Engineer: The target is an LXG domain-containing protein from Cytophagales: MTKEQINRLEMAQATNAYLDTHAAVWSAIPIISNYKTTLIQAIQGIQTASLVQESSQVFIGGSLRELKYQIAQKMDILDDLLEAFAADTANAELLSLSSNSASDYFRLSHEDFEIKTKNVIDLLETNLEDMTDYGMSAEQIEEVKTSFAVFQDKRGVPRSYQIQSRMATDDLASLFDEVNKTLSRMDNVLKRFKRANPSFFTGYQAARHIVKD

The starting antibody Fv, numbered sequentially along each chain, is: VH: DVQLQESGPSLVKPSQTLSLTCSVTGDSITSGHWSWIRKFPGNRLEYMGYVIYSGNTYYNPSLKSRISITRDTSKNQYYLDLNSVTTEDTATYYCANSSRGYWGQGTLVTVSA VL: DIVLTQSPATLSVTPGNSVSLSCRASQSVYKQLHWYQQKSHESPRLLIKAASTLMSGIPSRFSGSGSGTDFTLSINSVETEDFGMYFCQQSLNIPKTFGGGTKLEIK

In silico complex, binder last:
């Protein structure tokens, strides 16, 4: 939520609380009860949408980075075997392509990490037949490929959480619109107390004032 | 360029040992996997066995008691010995580094009395 | 032993048309399946390694796909030099084994 939205929510809550403590004044006016119910529901909706917006941002950052780290560690082990094979067979090209640490993989952007990991997986599969004495197995390569496929799939998940966060932002705007409309209708009905109960009306106006920080 | 060339007899009598030589040029036999593969009449291919860069050998279990693959790294050659041959061993014999796509031209060996 | 079953045994095609050759393994070989071409009176020629890796010098009209037990060699727009025998070969287990072959012939 923006600072402006936070201030409006606080005003709406203060107005609702003021009405709660002064029910004897307005309880004989049924339409005010309806408006107050609408106001409470909009406040609760704002709180819910704010939580969805916040949790979407936290989820995106942690899951993908942790998976990248785990894949990088698995790649380091397989890369070391490929490097040993390349050195023992004097294959300078393969040696240069297989001299990567876990941190070398992890430091890459997600885009470059995908390209590099796929290329090295292809090298592992192409050379596996010649590497049986190094303890490399097809199962080890498949394990990394499975984790890598999950990583590739989850890159679309940050985009889906971005869409969800945007939908929550649109929901917030609509809910604050409802708050504004409801309070405007309350203002019009409660004007009758300007003369009939000045103390109550002055307090209501004070609650309606938006306090800016 | 890597080249492989088979040499040895084209005719062998039953119960004898078939001995073939593969001469390799353009690469060292201490690098990679060096194989013997045969093609029977009727287009059936059989992977007989191979020697790897370390000198370890791996044999088709169906030939295990009869096959020996050896090498001489100073001559850059490797060898096939197949003991106790029968007419069913009649085939075209290839030496190959099959994983890298290098094959000799093949040599037909006939086993007959 | 891992049995590789190739189908069809013979495939007749007019040059310019595309074809697909099948190889099925009796158990998973992961990606450790390779494709060879053998023309009359020639040695086998490695086309595709590890199911999908095109070997250097092999025309791009050749491609491979699959993993596990089901593999396909595809030839897009067959040329007259493509006719001959095609074999799949697995390298996962000893003994390494070949399929029975598919003969690609002119229609």
């Amino acid at each position: 939520m923006t600072k402006e939205q936070i201030n409006r929510l606080e005003m709406a809550q203060a107005t609702n609380a003021y009405l709660d403590t002064h029910a004897a004044v307005w309880s004989a006016i049924p339409i005010i009860s309806n408006y107050k119910t609408t106001l409470i529901q909009a406040i609760q909706g704002i709180q819910t949408a704010s939580l969805v917006q916040e949790s979407s941002q936290v989820f995106i950052g942690g899951s993908l980075r942790e998976l990248k780290y785990q894949i990088a560690q698995k790649m380091d082990i397989l890369d070391d075997l490929l490097e040993a094979f390349a050195a023992d067979t004097a294959n300078a090209e393969l040696l240069s392509l297989s001299s990567n640490s876990a941190s070398d993989y992890f430091r890459l952007s997600h885009e470059d990490f995908e390209i590099k990991t796929k290329n090295v997986i292809d090298l592992l599969e192409t050379n596996l037949e010649d590497m049986t004495d190094y303890g490399m197995s097809a199962e080890q390569i498949e394990e990394v490929k499975t984790s890598f496929a999950v990583f590739q799939d989850k890159r679309g998940v940050p985009r889906s959480y971005q869409i969800q966060s945007r939908m929550a932002t649109d929901d917030l705007a609509s809910l604050f619109d409802e708050v504004n409309k409801t309070l405007s209708r309350m203002d019009n009905v409660l004007k009758r107390f300007k003369r009939a109960n000045p103390s109550f009306f002055t307090g209501y106006q004070a609650a309606r004032h938006i306090v800016k920080d | 360029d890597v080249q492989l060339q088979e040499s040895g007899p084209s005719l062998v009598k039953p119960s004898q040992t078939l001995s073939l030589t593969c001469s390799v040029t353009g690469d060292s036999i201490t690098s990679g996997h060096w194989s013997w593969i045969r093609k029977f009449p009727g287009n059936r291919l059989e992977y007989m066995g191979y020697v790897i860069y370390s000198g370890n050998t791996y044999y088709n279990p169906s030939l295990k008691s009869r096959i020996s693959i050896t090498r001489d790294t100073s001559k850059n050659q490797y060898y096939l010995d197949l003991n106790s041959v029968t007419t069913e061993d009649t085939a075209t014999y290839y030496c190959a580094n099959s994983s890298r796509g290098y094959w000799g031209q093949g040599t037909l060996v006939t086993v007959s009395a | 032993d891992i049995v590789l079953t190739q189908s069809p045994a013979t495939l007749s095609v007019t040059p310019g048309n595309s074809v697909s050759l099948s190889c099925r393994a009796s158990q998973s070989v992961y990606k450790q399946l390779h494709w060879y071409q053998q023309k009359s009176h020639e040695s086998p020629r490695l086309l595709i390694k590890a199911a999908s890796t095109l070997m250097s010098g092999i025309p791009s009209r050749f491609s491979g796909s699959g993993s596990g037990t089901d593999f396909t060699l595809s030839i897009n727009s067959v040329e007259t030099e493509d006719f001959g025998m095609y074999f799949c070969q697995q390298s996962l287990n000893i003994p390494k084994t070949f399929g029975g072959g598919t003969k690609l012939e002119i229609k």

Analyst: Every structure and binding effect discussed here is a computational prediction, not a measurement.

Engineer: How does L:Gln32Asn, in the light chain's CDR-L1, fare?

Analyst: It ranks far worse than the start. L:Gln32 hydrogen-bonds to the backbone of target Glu125 and rests against target Leu128. Asparagine keeps the amide but may be too short to reach, and no reliable pose emerges.

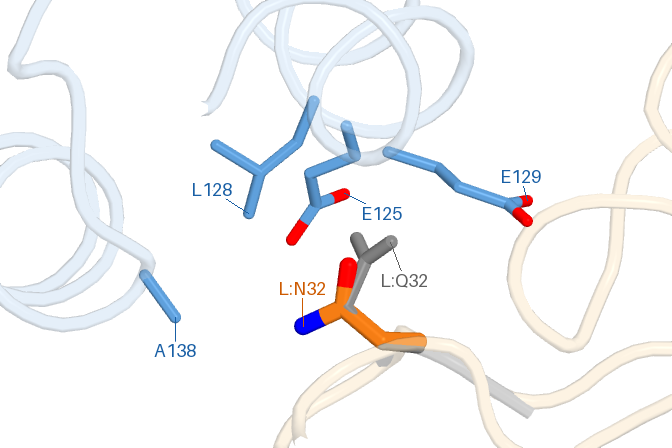
L:Gln32Asn overlaid near target Glu125 and Leu128, with the old side chain gray, the new one orange and target residues blue. In every panel, a dashed line is a polar contact in that particular model; the description keeps to bonds found in a majority of the models.

Engineer: What about H:His33Glu, in the heavy chain's CDR-H1?

Analyst: That also ranks far worse. The histidine touches target Asp130 and hydrogen-bonds to its backbone. The variant cannot be placed confidently, plausibly because glutamate repels that aspartate.

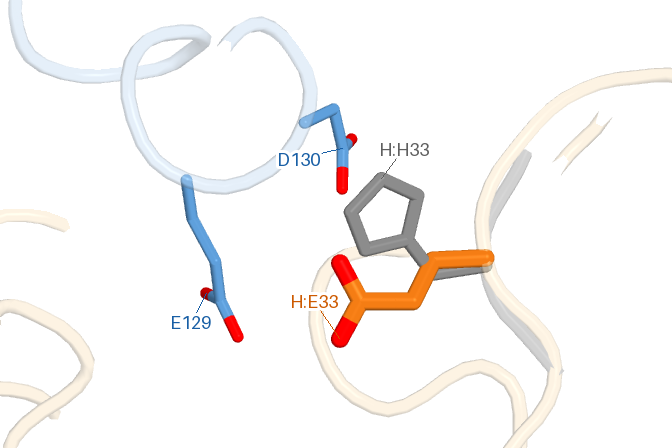
H:His33Glu overlaid beside target Glu129 and Asp130.

Engineer: And H:Tyr50Arg/L:Tyr30Phe, in CDR-H2 and CDR-L1?

Analyst: Together they rank much worse, with no dependable pose. H:Tyr50 has no consistent contact, while L:Tyr30 lies against target Ala138, Glu139 and Glu142 and hydrogen-bonds to Glu139. Losing its hydroxyl may matter, but this trial cannot separate the swaps.

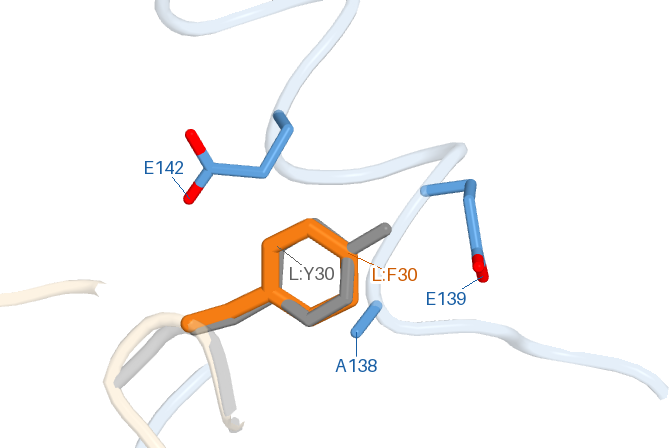
L:Tyr30Phe overlaid near target Ala138, Glu139 and Glu142.

Engineer: What does L:Tyr30Lys/L:Gln32Arg do?

Analyst: The pair ranks far worse, and its placement is uncertain. Positive charges might seem suited to this acidic surface, but they apparently cannot replace the tyrosine's packing and the glutamine's backbone bond together. Either swap could be responsible.

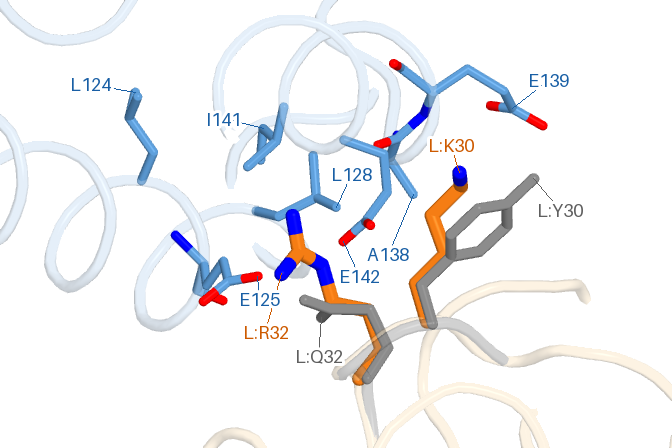
L:Tyr30Lys/L:Gln32Arg overlaid among target Glu125, Leu128, Glu139 and Glu142.

Engineer: How about the framework swap L:Lys49Gln?

Analyst: It ranks much worse. The lysine sits against target Thr126 and forms a salt bridge with target Glu129. Neutral glutamine gives no trustworthy pose, suggesting that the charge pair helps anchor the binder.

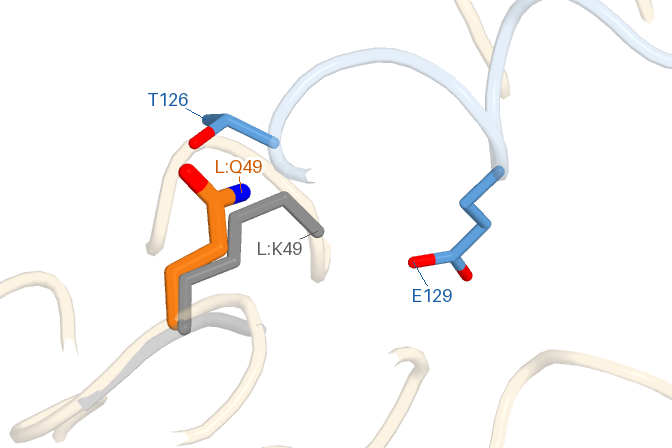
L:Lys49Gln overlaid beside target Thr126 and Glu129.

Engineer: What happens with L:Leu92Phe, in CDR-L3?

Analyst: The design ranks far worse and has no settled pose. Leucine only grazes target Ala138, so the contacts explain little. A larger, rigid ring might crowd the interface or disturb the loop.

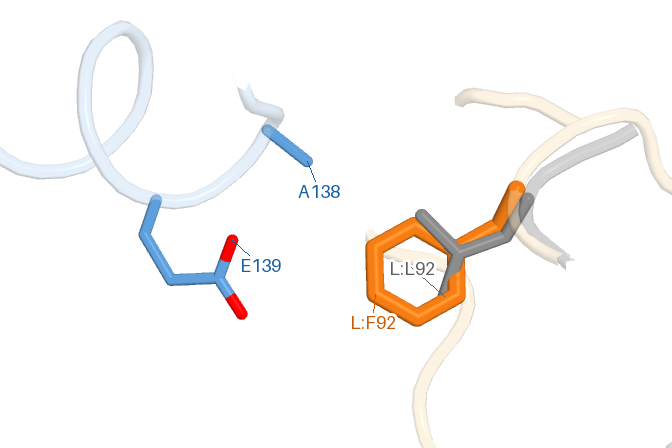
L:Leu92Phe overlaid near target Ala138 and Glu139.

Engineer: And H:Ser99Tyr, in CDR-H3?

Analyst: This ranks far worse, so the start remains the incumbent. Serine's small hydroxyl group hydrogen-bonds to target Asp130. Tyrosine carries its hydroxyl much farther out, on a ring that may not fit, and the complex becomes uncertain.

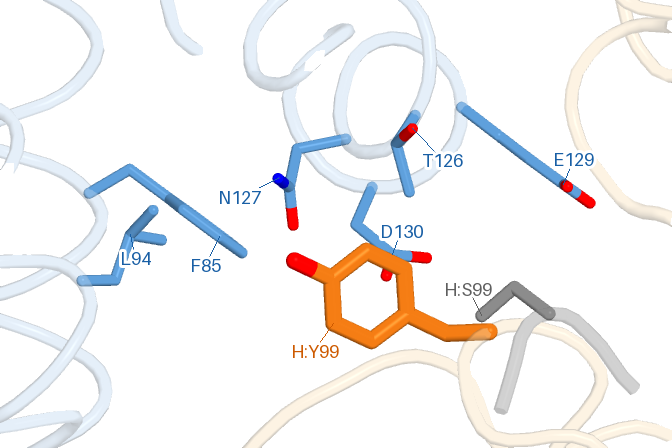
H:Ser99Tyr overlaid among target Phe85, Thr126, Glu129 and Asp130.

Engineer: What comes of H:His33Asn/H:Ile52Leu, in CDR-H1 and CDR-H2?

Analyst: It ranks better and becomes the incumbent. H:Asn33 keeps the packing and backbone bond with target Asp130 and adds a hydrogen bond to its side chain, a natural pairing of amide and carboxylate. H:Leu52 touches target Asp133 as isoleucine does, and L:Thr53 now meets target Thr126. The added bond is a plausible cause, though neither swap is tested alone.

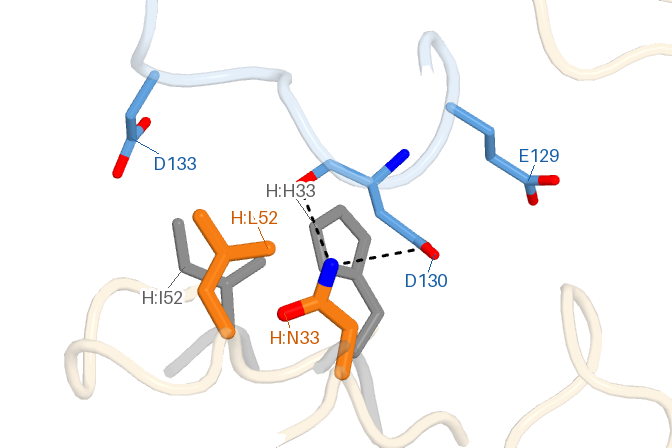
H:His33Asn/H:Ile52Leu with target Glu129, Asp130 and Asp133.

Engineer: On that background, how does L:Tyr30Phe do alone?

Analyst: It ranks far worse, without a reliable pose. In this incumbent the tyrosine lies against target Ala138, Glu139 and Glu142 but shows no hydrogen bond, so the contacts don't fully explain the drop. The hydroxyl may still suit these polar surroundings.

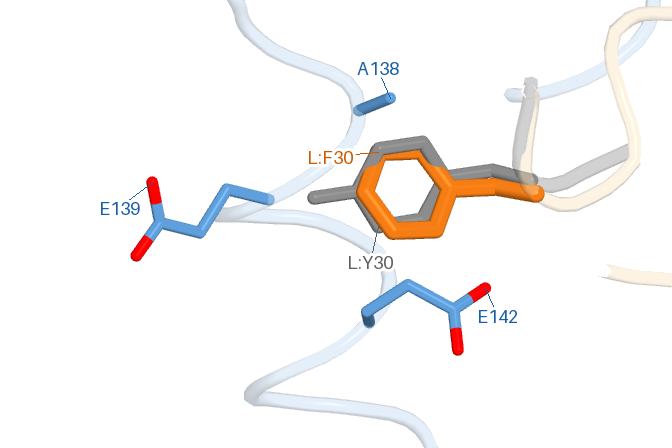
L:Tyr30Phe overlaid beside target Ala138, Glu139 and Glu142.

Engineer: And L:Tyr30Met?

Analyst: Methionine ranks far worse too, leaving the binder's position unclear. It offers that same patch neither a flat ring nor a hydroxyl. Taken with phenylalanine, it suggests that hydrophobic bulk is not enough here.

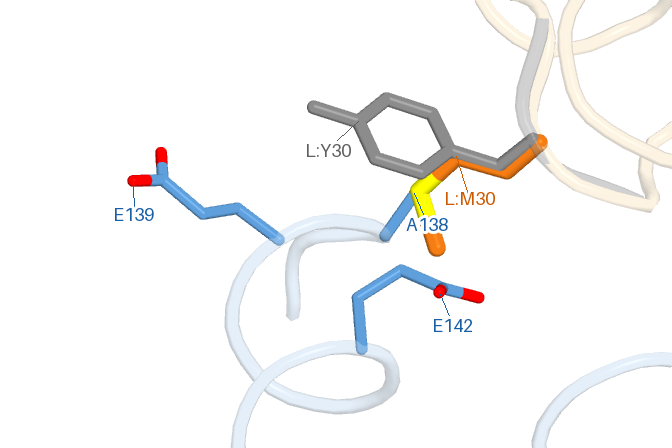
L:Tyr30Met overlaid near target Ala138, Glu139 and Glu142.

Engineer: Where does L:Lys49Asn land?

Analyst: It ranks much worse than the incumbent and yields no convincing pose. Like glutamine, asparagine cannot form the salt bridge to target Glu129, and it is shorter still. Both results point to a need for lysine's charge and reach.

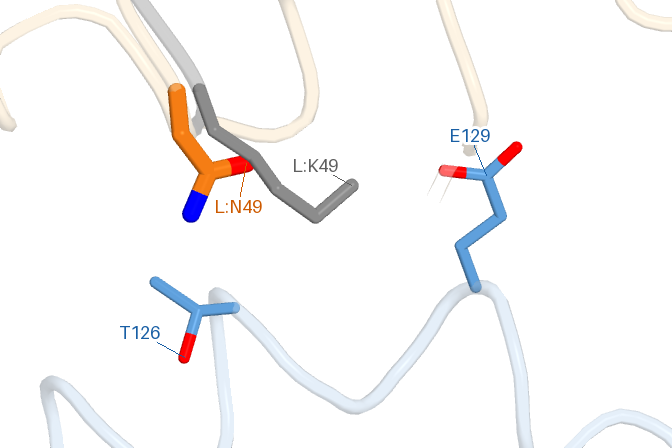
L:Lys49Asn overlaid beside target Thr126 and Glu129.

Engineer: What about H:Leu52Gln/H:Ser99Asn?

Analyst: That combination ranks far worse and cannot be placed reliably. It replaces both the leucine against target Asp133 and the serine bonded to target Asp130. Asparagine might crowd the serine's site, but the two effects are inseparable here.

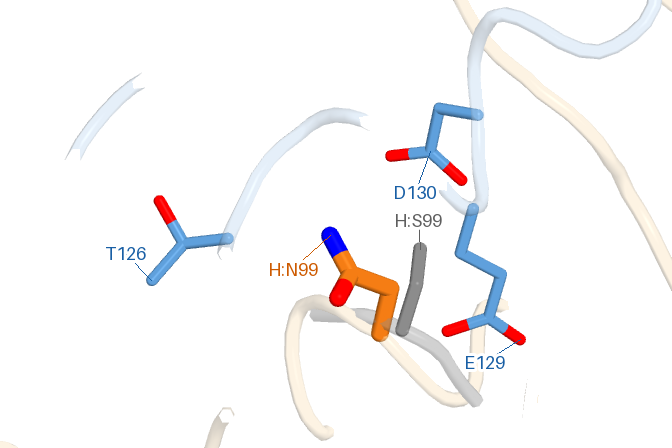
H:Ser99Asn overlaid near target Thr126, Glu129 and Asp130.

Engineer: How does H:Tyr50Arg fare by itself?

Analyst: It ranks better and is carried forward. Tyrosine only brushes target Thr132, whereas arginine hydrogen-bonds to it and to the backbone of target Glu129, and forms a salt bridge with target Asp130. These gains from a long, positive side chain seem to outweigh H:Leu52 easing off target Asp133. The earlier paired loss may therefore reflect L:Tyr30Phe, although the background differs.

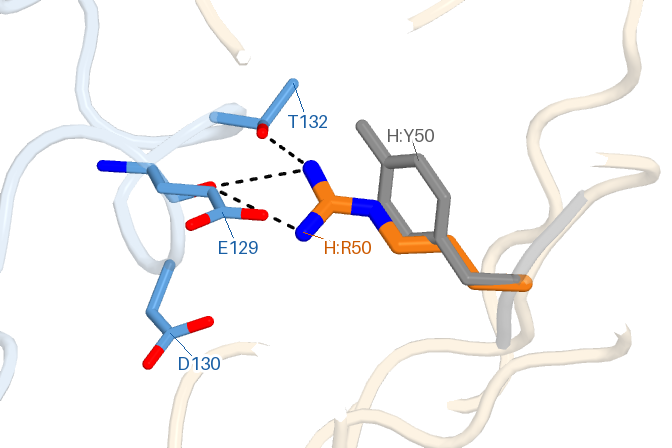
H:Tyr50Arg with target Glu129, Asp130 and Thr132.

Engineer: What does L:Ala50Leu do in CDR-L2?

Analyst: The variant ranks far worse. Alanine nestles against target Glu125 and Thr126, while leucine meets target Phe85 in a different pose. The original arrangement probably lacks room for a larger side chain.

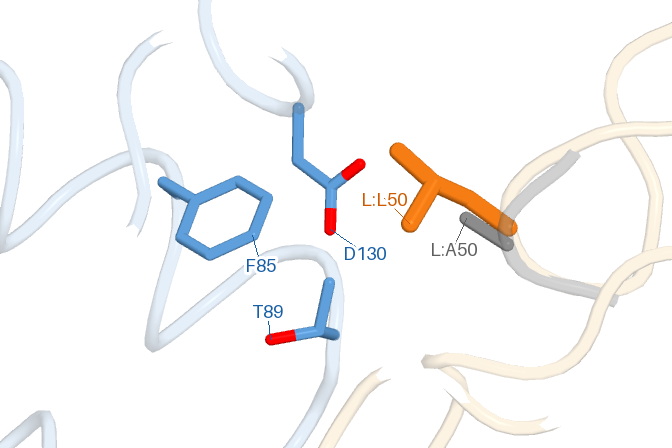
L:Ala50Leu near target Phe85, Thr89 and Asp130, with the earlier binder overlaid.

Engineer: And H:Leu52Lys?

Analyst: It ranks much worse. Leucine hardly reaches target Asp133, and lysine gains both packing and a salt bridge there. However, H:Asn33 loses its bond to the target Asp130 backbone, and H:Arg50 loses its bond to the target Glu129 backbone and its salt bridge with Asp130. The new charge pair appears to cost a more valuable network.

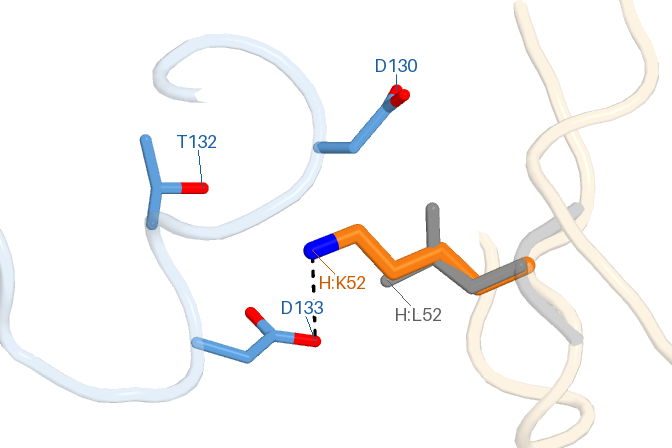
H:Leu52Lys with target Asp130, Thr132 and Asp133.

Engineer: What about H:Tyr53Leu, in CDR-H2?

Analyst: This one ranks better and is kept. Tyrosine lies against target Asp88, Thr89 and Tyr134, hydrogen-bonding to Tyr134, while leucine retains only Asp88 and Thr89. Elsewhere, H:Ser31 gains contact with target Thr89, H:Ser54 hydrogen-bonds to target Asp133, and H:Asn56 settles against that aspartate. The smaller side chain may let the neighboring loops sit closer.

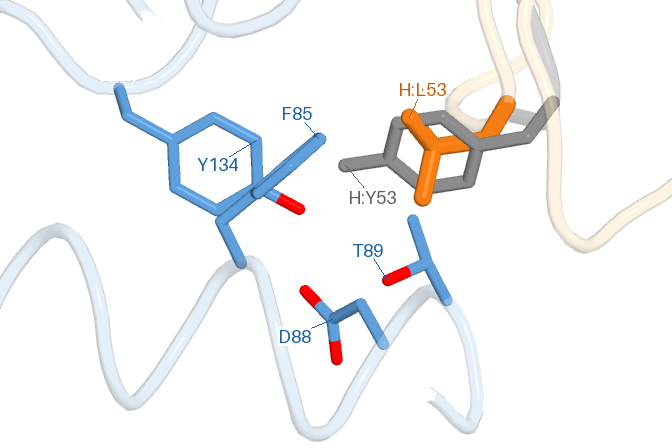
H:Tyr53Leu with target Phe85, Asp88, Thr89 and Tyr134.

Engineer: Which design is best overall?

Analyst: The one carrying H:His33Asn/H:Tyr50Arg/H:Ile52Leu/H:Tyr53Leu, with its light chain unchanged. It ranks far better than the start, and its interface is predicted with confidence. Its sequence is: VH: DVQLQESGPSLVKPSQTLSLTCSVTGDSITSGNWSWIRKFPGNRLEYMGRVLLSGNTYYNPSLKSRISITRDTSKNQYYLDLNSVTTEDTATYYCANSSRGYWGQGTLVTVSA VL: DIVLTQSPATLSVTPGNSVSLSCRASQSVYKQLHWYQQKSHESPRLLIKAASTLMSGIPSRFSGSGSGTDFTLSINSVETEDFGMYFCQQSLNIPKTFGGGTKLEIK

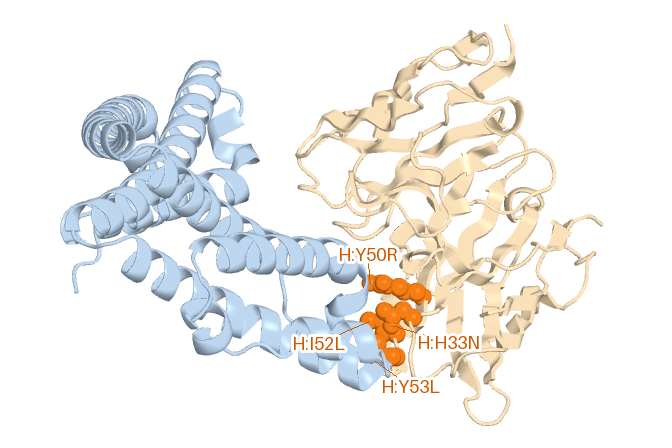
The whole final complex, with the target pale blue, the binder pale orange and side chains changed from the start as orange spheres.

Engineer: So what does this target want from a binder?

Analyst: The predictions favor well-placed hydrogen-bond donors and positive charges around the target's acidic helical residues Glu129, Asp130 and Asp133. Glu129 pairs with L:Lys49 and L:Lys96. Asp130 takes a charge from H:Arg50, an amide from H:Asn33 and a small hydroxyl from H:Ser99. Asp133 hydrogen-bonds with H:Ser54, H:Asn56 and H:Tyr58, with H:Leu52 alongside.

Around that core, they favor leucine at H:53 against target Asp88 and Thr89, tyrosine at L:30 against target Ala138, Glu139 and Glu142, and glutamine's reach at L:32.

They disfavor an acid at H:33, neutral amides at L:49, and extra bulk at L:50, L:92 or H:99. Even on this acidic surface, added positive charge appears to help only where it preserves the neighboring hydrogen bonds, as arginine at H:50 does and lysine at H:52 does not.